The binder covers a mostly helical face of dynein light chain from Paragonimus, where aromatic and aliphatic side chains lie among charged ones. A model computes every structure and outcome here, and nothing is measured at the bench.

The target sequence: MQDNSSHELNSETAFIELNEMPVGMQADAVRFTVDAMNKNHDEGIVAAYVKRVFDRTYEPSWHCVVGRNFGSCVGHEGRSFTYFYLRENAVLLFKCG

The starting antibody Fv: VH: QVQLVQSGAEVKKPGSSVKVSCKASGGTSFPNIISWVRQAPGQGLEWMGWINISDGNTNYAQKFQGRVIITADESSNTAYMELNSLKSEDTAVYYCAKYELDIEDLLDSNIEFFLAIWGQGTMVTVSS VL: DIVLTQTPLSLPVSLGDQASISCRSSQSAEDSEDDSSIHWYLQKPGQSPKLLIYKDSKRASGVPDRFSGSGSGTDFTLKISRVEAEDLGVYFCSQTQQRNTVTFGAGTKLELK

In silico complex, binder last:
């Protein structure tokens, strides 16, 4: 019997570590990341895709890091930062520039 | 299966305003951006503007700047288009439409949005 | 501002004919960071527009393979290999620009002779 969660884009739960963006925008970040991860396992390709979609949706300049284990310290614009875990990756997404 | 359901037809007098609603139902789909497009009888399609329901940000076509107000209620996933100072040439069917993007190939550097899902249309008639 | 010019504006056909509709963009993708692709819609009488072809050549779900799209740069074409009665209506090309603004062509009415 096939597990429903393995095939649904919206079935995955992100663990939000720190969020400074509107709830709807944060939901977009998780959704776009899930969509990208379902299509490609390369963290760099996922990060590039999420950054490009955010630039298109919410205007530049966004930056995205996807990886299993990293430290970070960044400056960012107001209401334009999220940091969450999805699957085995941490995802950092913020606007600066 | 996202569906866009619009409010019913309206008959208005010149100088008044109209507000048309567009409710997205059947689930949530991202990006959550709704455009409004109108079509006068026997004419083509005319883009009016969009709203991103996720953050409330809008963009209006220059022709309608100052007369159109697009708003949204995120909790009900509903967009609204209000057109002010109506004239007879504003008689048209008003559509809402939702963008989608194609993510089949993440290596494609071009992110393209296109209007994929359309509401049934709302006829607005402006006559004295 | 981008202008999309469709030709012809009216295309009379007999059922079974091959049909070809052109859409020309006033702006080359080479000179812009806007979306370069054309999308095609069919509006049947009394109905809303429906997506037919997106990103120049990709068929939307449920669209028969007698519809094909092609083109690049500023010149784009929609072809119907064998017109059926259900294909009659008005065809619009469309392009999305930066900041998600949208331009439509004037439309091509596919109608019986």
């Amino acid at each position: 019997m096939q597990d429903n969660s393995s095939h649904e884009l919206n079935s995955e739960t992100a663990f939000i570590e720190l969020n400074e963006m509107p709830v709807g925008m944060q939901a977009d970040a998780v959704r776009f990341t899930v969509d990208a991860m379902n299509k490609n396992h390369d963290e760099g390709i996922v990060a590039a895709y999420v950054k490009r979609v955010f630039d298109r949706t919410y205007e530049p300049s966004w930056h995205c890091v996807v990886g299993r284990n990293f430290g970070s310290c960044v400056g960012h614009e107001g209401r334009s930062f999220t940091y969450f875990y999805l699957r085995e990756n941490a995802v950092l997404l913020f606007k600066c520039g | 299966q996202v569906q866009l359901v619009q409010s019913g037809a309206e008959v208005k007098k010149p100088g008044s305003s109209v507000k048309v609603s567009c409710k997205a139902s059947g689930g949530t789909s991202f990006p959550n951006i709704i455009s409004w497009v109108r079509q006068a009888p026997g004419q083509g399609l005319e883009w009016m503007g969009w709203i991103n329901i996720s953050d409330g940000n809008t963009n209006y076509a220059q022709k309608f700047q100052g007369r159109v107000i697009i708003t949204a209620d995120e909790s009900s996933n509903t967009a609204y288009m209000e057109l002010n100072s109506l004239k007879s040439e504003d008689t048209a069917v008003y559509y809402c439409a939702k963008y989608e993007l194609d993510i089949e190939d993440l290596l494609d550097s071009n992110i393209e949005f296109f209007l994929a899902i359309w509401g049934q249309g709302t006829m607005v008639t402006v006559s004295s | 501002d981008i202008v999309l010019t469709q030709t012809p504006l009216s295309l009379p056909v007999s059922l079974g004919d091959q049909a070809s509709i052109s859409c020309r963009s006033s702006q080359s993708a080479e000179d812009s960071e806007d979306d370069s692709s054309i999308h095609w819609y069919l509006q049947k009488p009394g109905q809303s527009p429906k997506l037919l072809i997106y990103k120049d050549s990709k068929r939307a779900s449920g669209v028969p393979d007698r519809f094909s799209g092609s083109g690049s740069g500023t010149d784009f074409t929609l072809k119907i290999s064998r017109v059926e009665a259900e294909d009659l209506g008005v065809y619009f090309c469309s392009q999305t620009q930066q900041r998600n603004t949208v331009t439509f062509g004037a439309g091509t009415k596919l109608e019986l002779k």

Binder residues are marked heavy or light, and unmarked residues are the target's. Numbering runs sequentially along each chain. Each round is compared with the reference, the best design so far.

## Round 1

Q: Heavy D55 rests on Y58, and heavy E104 forms a salt bridge with K39. What do heavy D55H and heavy E104V do to affinity?

A: They are predicted to reduce it. The histidine adds M25, but the valine finds no steady partner. The lost salt bridge may be the cost.

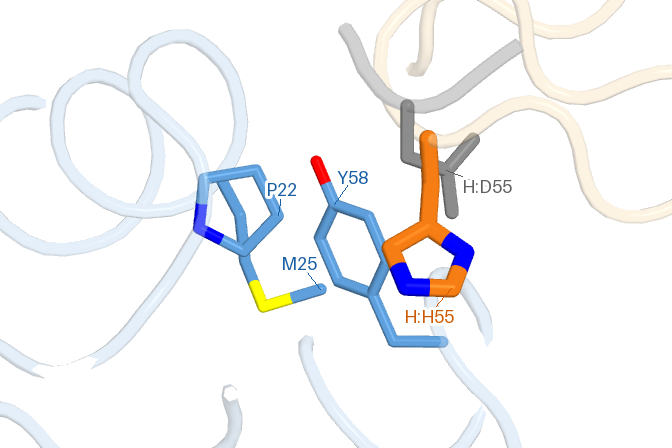
Heavy D55H near P22, M25 and Y58, with the old side chain gray, the new one orange and target residues blue. In every panel, a dashed line is a polar contact in that particular model; only those that persist from model to model count as bonds in the text.

## Round 2

Q: Heavy L106 lies against A36, K39, N40, I45 and Y49. Could heavy L106Y boost binding, together with heavy D55F beside Y58?

A: No, predicted binding falls. The phenylalanine adds M25. The tyrosine hydrogen-bonds to the N40 backbone but gives up A36 and I45, suggesting that a ring fits here less well than a branched side chain.

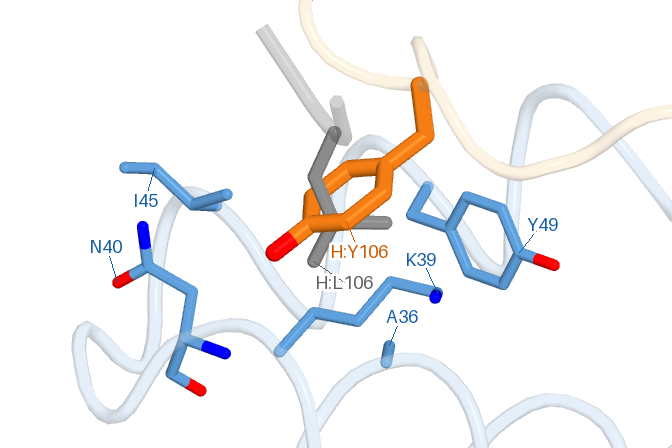
Heavy L106Y with A36, K39, N40, I45 and Y49.

## Round 3

Q: Heavy S54 touches G24, and light Q97 has a backbone hydrogen bond to R56. Which way does affinity move with heavy S54N and light Q97L?

A: Upward, in the prediction, and both changes enter the reference. The leucine only grazes R56, but the asparagine hydrogen-bonds to D28, Y58 and the G24 backbone, while heavy N52 gains a bond to the T57 backbone. An amide both donates and accepts, so this network plausibly explains the gain.

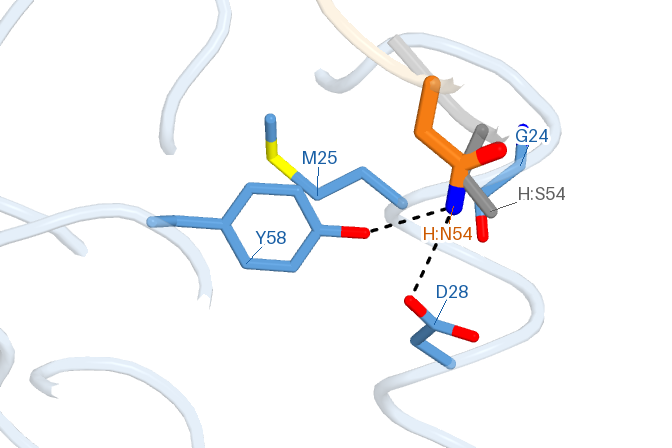
Heavy S54N with G24, M25, D28 and Y58.

## Round 4

Q: Heavy I111 contacts Y49, R52, V53 and R56, and its backbone bonds to R56. Weaker or stronger: the binder with heavy I111W, plus heavy D55P beside Y58?

A: Much weaker, as modelled. The tryptophan keeps only R52, the proline lies on T57, and the binder shifts, pulling heavy N52 and heavy N54 off Y58. Either the bulky ring or the rigid proline could be responsible.

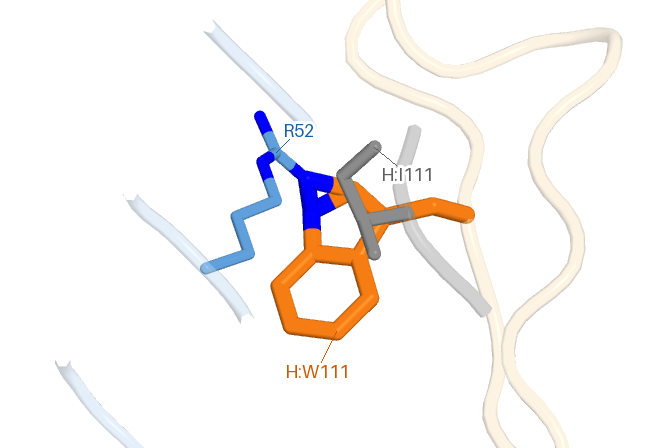
Heavy I111W with R52, the old binder laid onto the new pose.

## Round 5

Q: Light R99 forms a salt bridge with E59. What do light R99Y and heavy I111E, in the Y49 to R56 patch, do to affinity?

A: Predicted affinity drops sharply. The model cannot place the binder reliably, so new contacts are unknown. Despite the nearby arginines, burying a charge against Y49 and V53 may be costly.

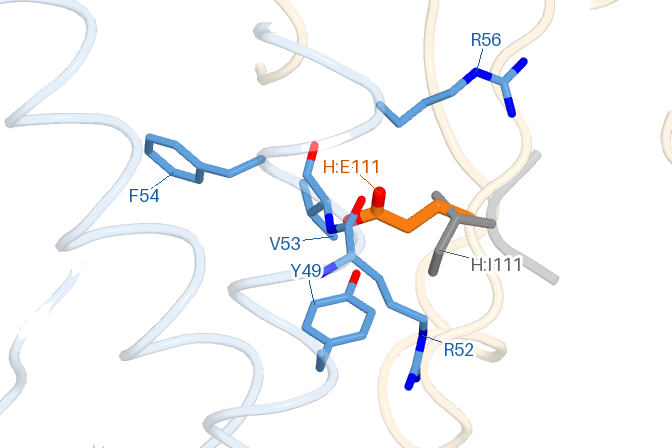
Heavy I111E laid onto the earlier pose, with Y49, R52, V53, F54 and R56.

## Round 6

Q: Heavy F30 leans on D28, R31 and F32, and light R99 pairs with E59. Could heavy F30T and light R99L boost binding?

A: No, computed binding stays about level, and the reference stands. The threonine keeps R31 and F32 and hydrogen-bonds to D28, while the leucine has no lasting contact. The E59 bridge seems dispensable, unless the new bond compensates.

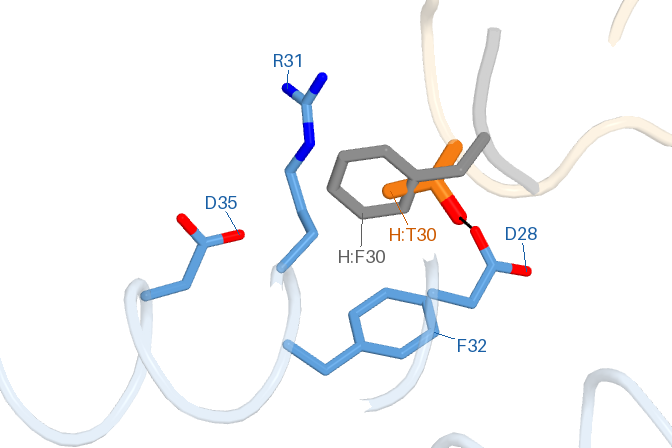
Heavy F30T with D28, R31, F32 and D35.

## Round 7

Q: Heavy F113 sits on R56 and T57, and heavy I111 on Y49, R52, V53 and R56. Which way does affinity move with heavy I111Q and heavy F113W?

A: Steeply downward, by prediction, and no trustworthy pose emerges. A polar amide may suit the greasy patch poorly, or the tryptophan may crowd it.

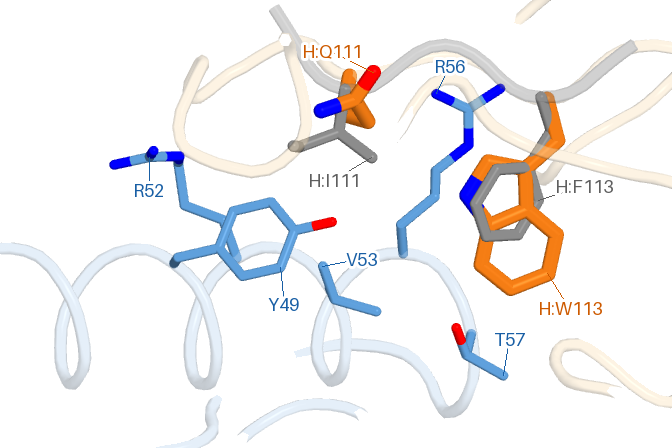
Heavy I111Q and heavy F113W laid onto the earlier pose, with Y49, R52, V53, R56 and T57.

## Round 8

Q: At those same positions, spanning Y49 to T57, is the binder weaker or stronger with heavy I111V and heavy F113L?

A: Stronger, as computed, and this becomes the reference. The valine lets go of Y49 but keeps the rest, the leucine holds R56 and T57, and heavy P31 reaches T57. Compact nonpolar side chains may let the binder settle closer.

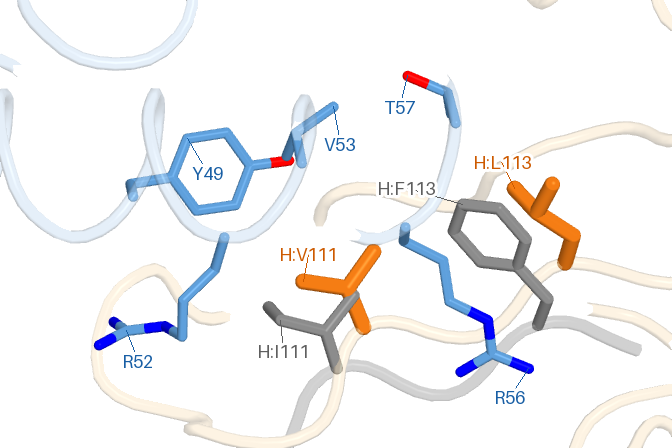
Heavy I111V and heavy F113L with Y49, R52, V53, R56 and T57.

## Round 9

Q: Heavy T28 has no steady partner, and heavy D108 just brushes R52. What do heavy T28S and heavy D108M do to affinity?

A: They cut predicted affinity heavily. The serine skims R31, and the methionine holds nothing consistently. These contacts do not explain so large a loss.

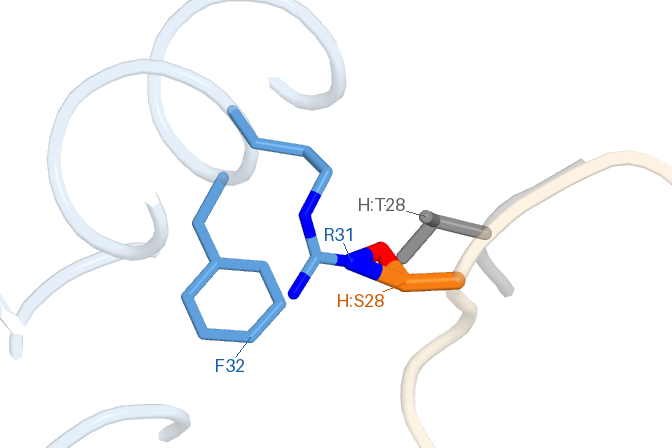
Heavy T28S with R31 and F32, the old binder laid onto the new pose.

## Round 10

Q: Heavy V111 meets R52, V53 and R56, and light R99 pairs with E59. Could heavy V111T and light R99G boost binding?

A: No, modelled binding declines. The threonine keeps only the backbone bond to R56, and the glycine loses E59. Threonine is shaped like valine, so its polarity is a suspect, though glycine may also loosen its loop.

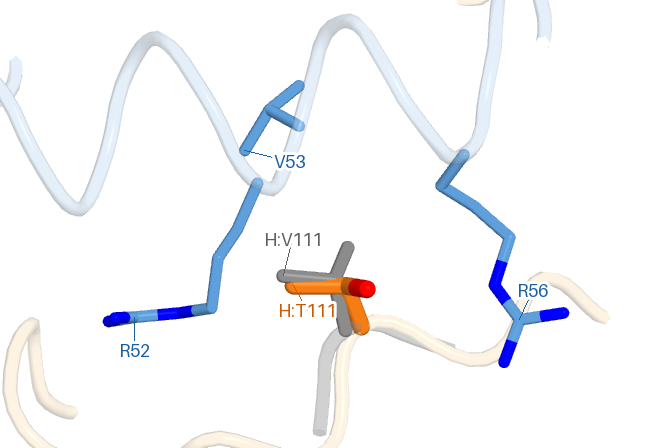
Heavy V111T with R52, V53 and R56.

## Round 11

Q: Heavy N52 bonds to the T57 backbone and touches Y58, while light N100 hydrogen-bonds to R56, backbone included. Which way does affinity move with heavy N52W and light N100D?

A: Far downward, in the model. The binder adopts a different pose, with the tryptophan on R56 and the aspartate unpartnered. The two amides probably help fix its position.

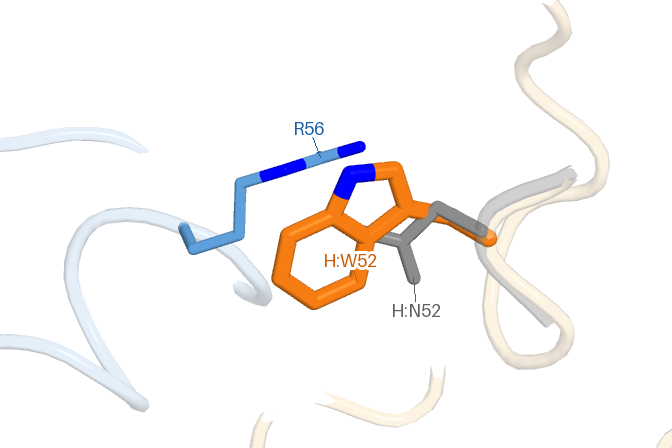
Heavy N52W with R56, the old binder laid onto the new pose.

## Round 12

Q: Heavy D55 now touches M25 and Y58, and light N100 bonds to R56. Weaker or stronger: the binder with heavy D55W and light N100H?

A: Weaker, by prediction. The tryptophan adds E59 and K95, and the histidine keeps the bond to the R56 backbone. But the pose shifts, and the heavy CDR3 loop loses contacts with F32, I45 and R52, apparently outweighing the local gains.

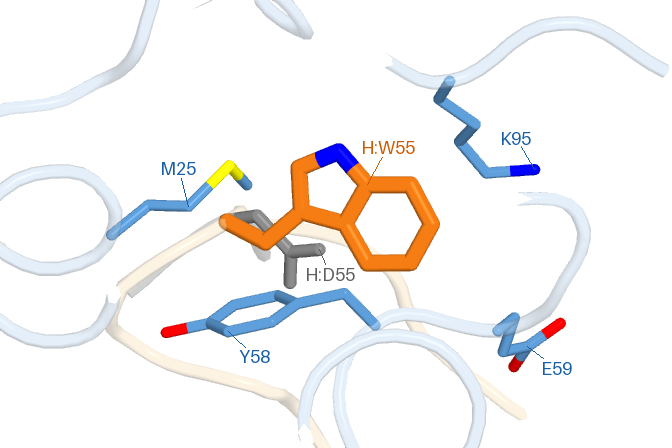
Heavy D55W with M25, Y58, E59 and K95.

## Round 13

Q: Heavy V111 contacts R52, V53 and R56, and light T96 scarcely reaches R56. What do heavy V111I and light T96R do to affinity?

A: They raise predicted affinity, and both join the reference. The restored isoleucine holds R52 and R56, the arginine lies against R56, and heavy N57 gains a hydrogen bond to E59. Like charges usually repel, but arginines can stack, and nearby light-chain aspartates may offset the charge. Neither change is tested alone.

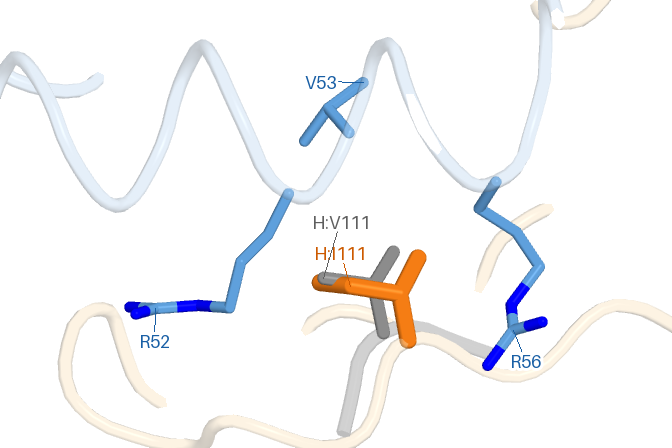
Heavy V111I with R52, V53 and R56.

## Round 14

Q: Heavy P31 rests on T57, and heavy L101 on F32. Could heavy P31Y and heavy L101T boost binding?

A: No, computed binding falls a long way. The tyrosine covers V53 and T57, while heavy F30 loses both, along with D28. The threonine leaves F32 and only grazes Y49. Displacing a neighbour and losing nonpolar contact may both hurt.

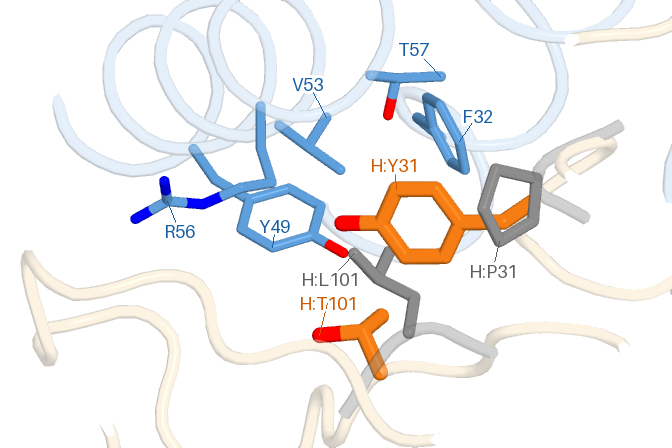
Heavy P31Y and heavy L101T with F32, Y49, V53, R56 and T57.

## Round 15

Q: Heavy S109 brushes R52, and light N100 bonds to the R56 backbone. Which way does affinity move with heavy S109H and light N100D?

A: Downward, as predicted. The histidine settles on R52 and the aspartate forms a salt bridge with R56, but the bond to the R56 backbone goes, as does heavy N57's bond to E59. Aspartate's side chain cannot donate to a backbone carbonyl, which may matter more than its charge.

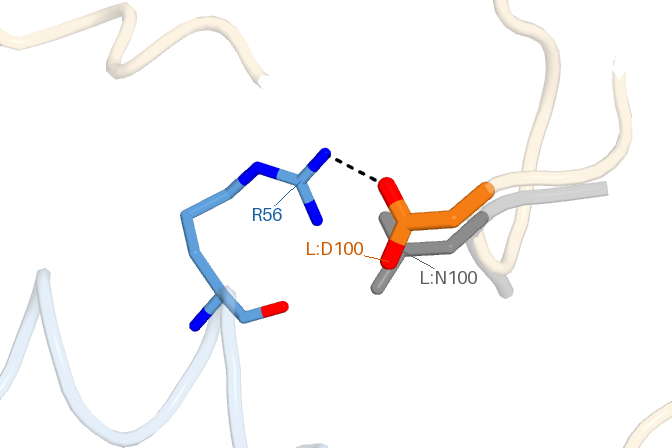
Light N100D with R56.

## Round 16

Q: Heavy L106 spans A36, K39, N40, I45 and Y49, and light D34 forms a salt bridge with R56. Weaker or stronger: the binder with heavy L106V and light D34G?

A: Neither; predicted binding is about the same, and the reference stays. The valine keeps K39, I45 and Y49, the glycine loses the bridge, and heavy I111 regains V53. A smaller branched side chain seems sufficient at heavy 106.

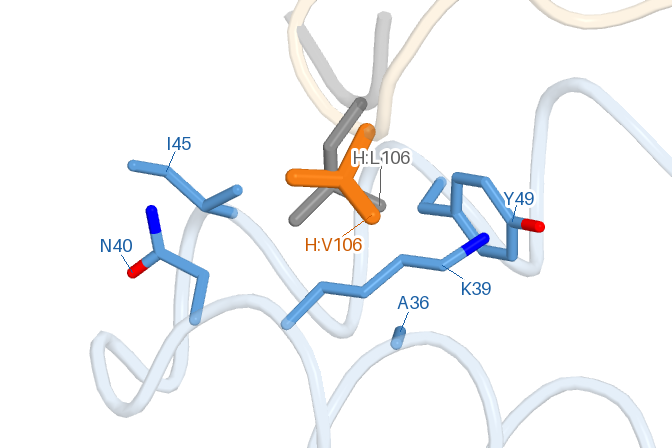
Heavy L106V with A36, K39, N40, I45 and Y49.

## Round 17

Q: Heavy D55 touches M25 and Y58, and heavy I103 touches Y49. What do heavy D55E and heavy I103A do to affinity?

A: They lower it, in the model. Both positions keep their partners, and the alanine adds a backbone bond to Y49, but heavy N57 loses E59 and heavy L106 loses N40. The cause is unclear, though alanine offers Y49 less surface.

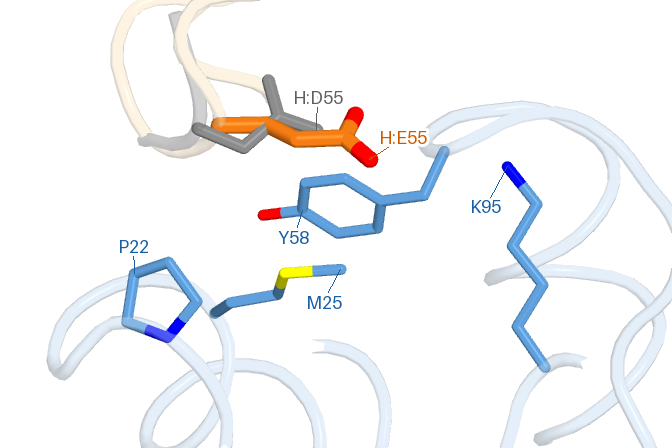
Heavy D55E with P22, M25, Y58 and K95.

## What the target wants

The best design is the round 13 reference, predicted to bind far better than the start. It carries heavy S54N, heavy F113L, light T96R and light Q97L.

Its sequence: VH: QVQLVQSGAEVKKPGSSVKVSCKASGGTSFPNIISWVRQAPGQGLEWMGWININDGNTNYAQKFQGRVIITADESSNTAYMELNSLKSEDTAVYYCAKYELDIEDLLDSNIELFLAIWGQGTMVTVSS VL: DIVLTQTPLSLPVSLGDQASISCRSSQSAEDSEDDSSIHWYLQKPGQSPKLLIYKDSKRASGVPDRFSGSGSGTDFTLKISRVEAEDLGVYFCSQRLQRNTVTFGAGTKLELK

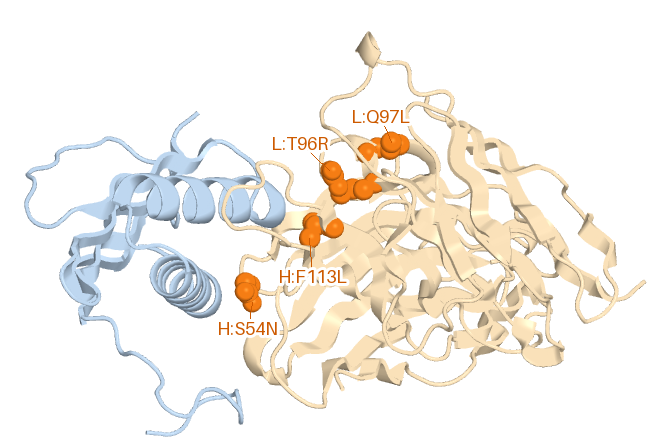
The final complex, with the target pale blue, the binder pale orange and side chains that differ from the start as orange spheres.

The predictions favor branched nonpolar side chains along the helical face: isoleucine or valine at heavy 111 against R52 and R56, leucine at heavy 113 on R56, leucine or valine at heavy 106 over I45 and Y49, and leucine at heavy 101 on F32. They favor asparagine at heavy 52 and heavy 54 for hydrogen bonds around G24, D28, T57 and Y58, and at light 100 for the R56 backbone. The salt bridges from light D34 and light R99 look less essential.

Although changes always come in pairs, which blurs the blame, the predictions argue against polar, charged or bulky residues at heavy 111, large rings at heavy 31, heavy 52 and heavy 106, and replacing heavy D55. Above all, they disfavor buying a new contact at the price of the existing fit.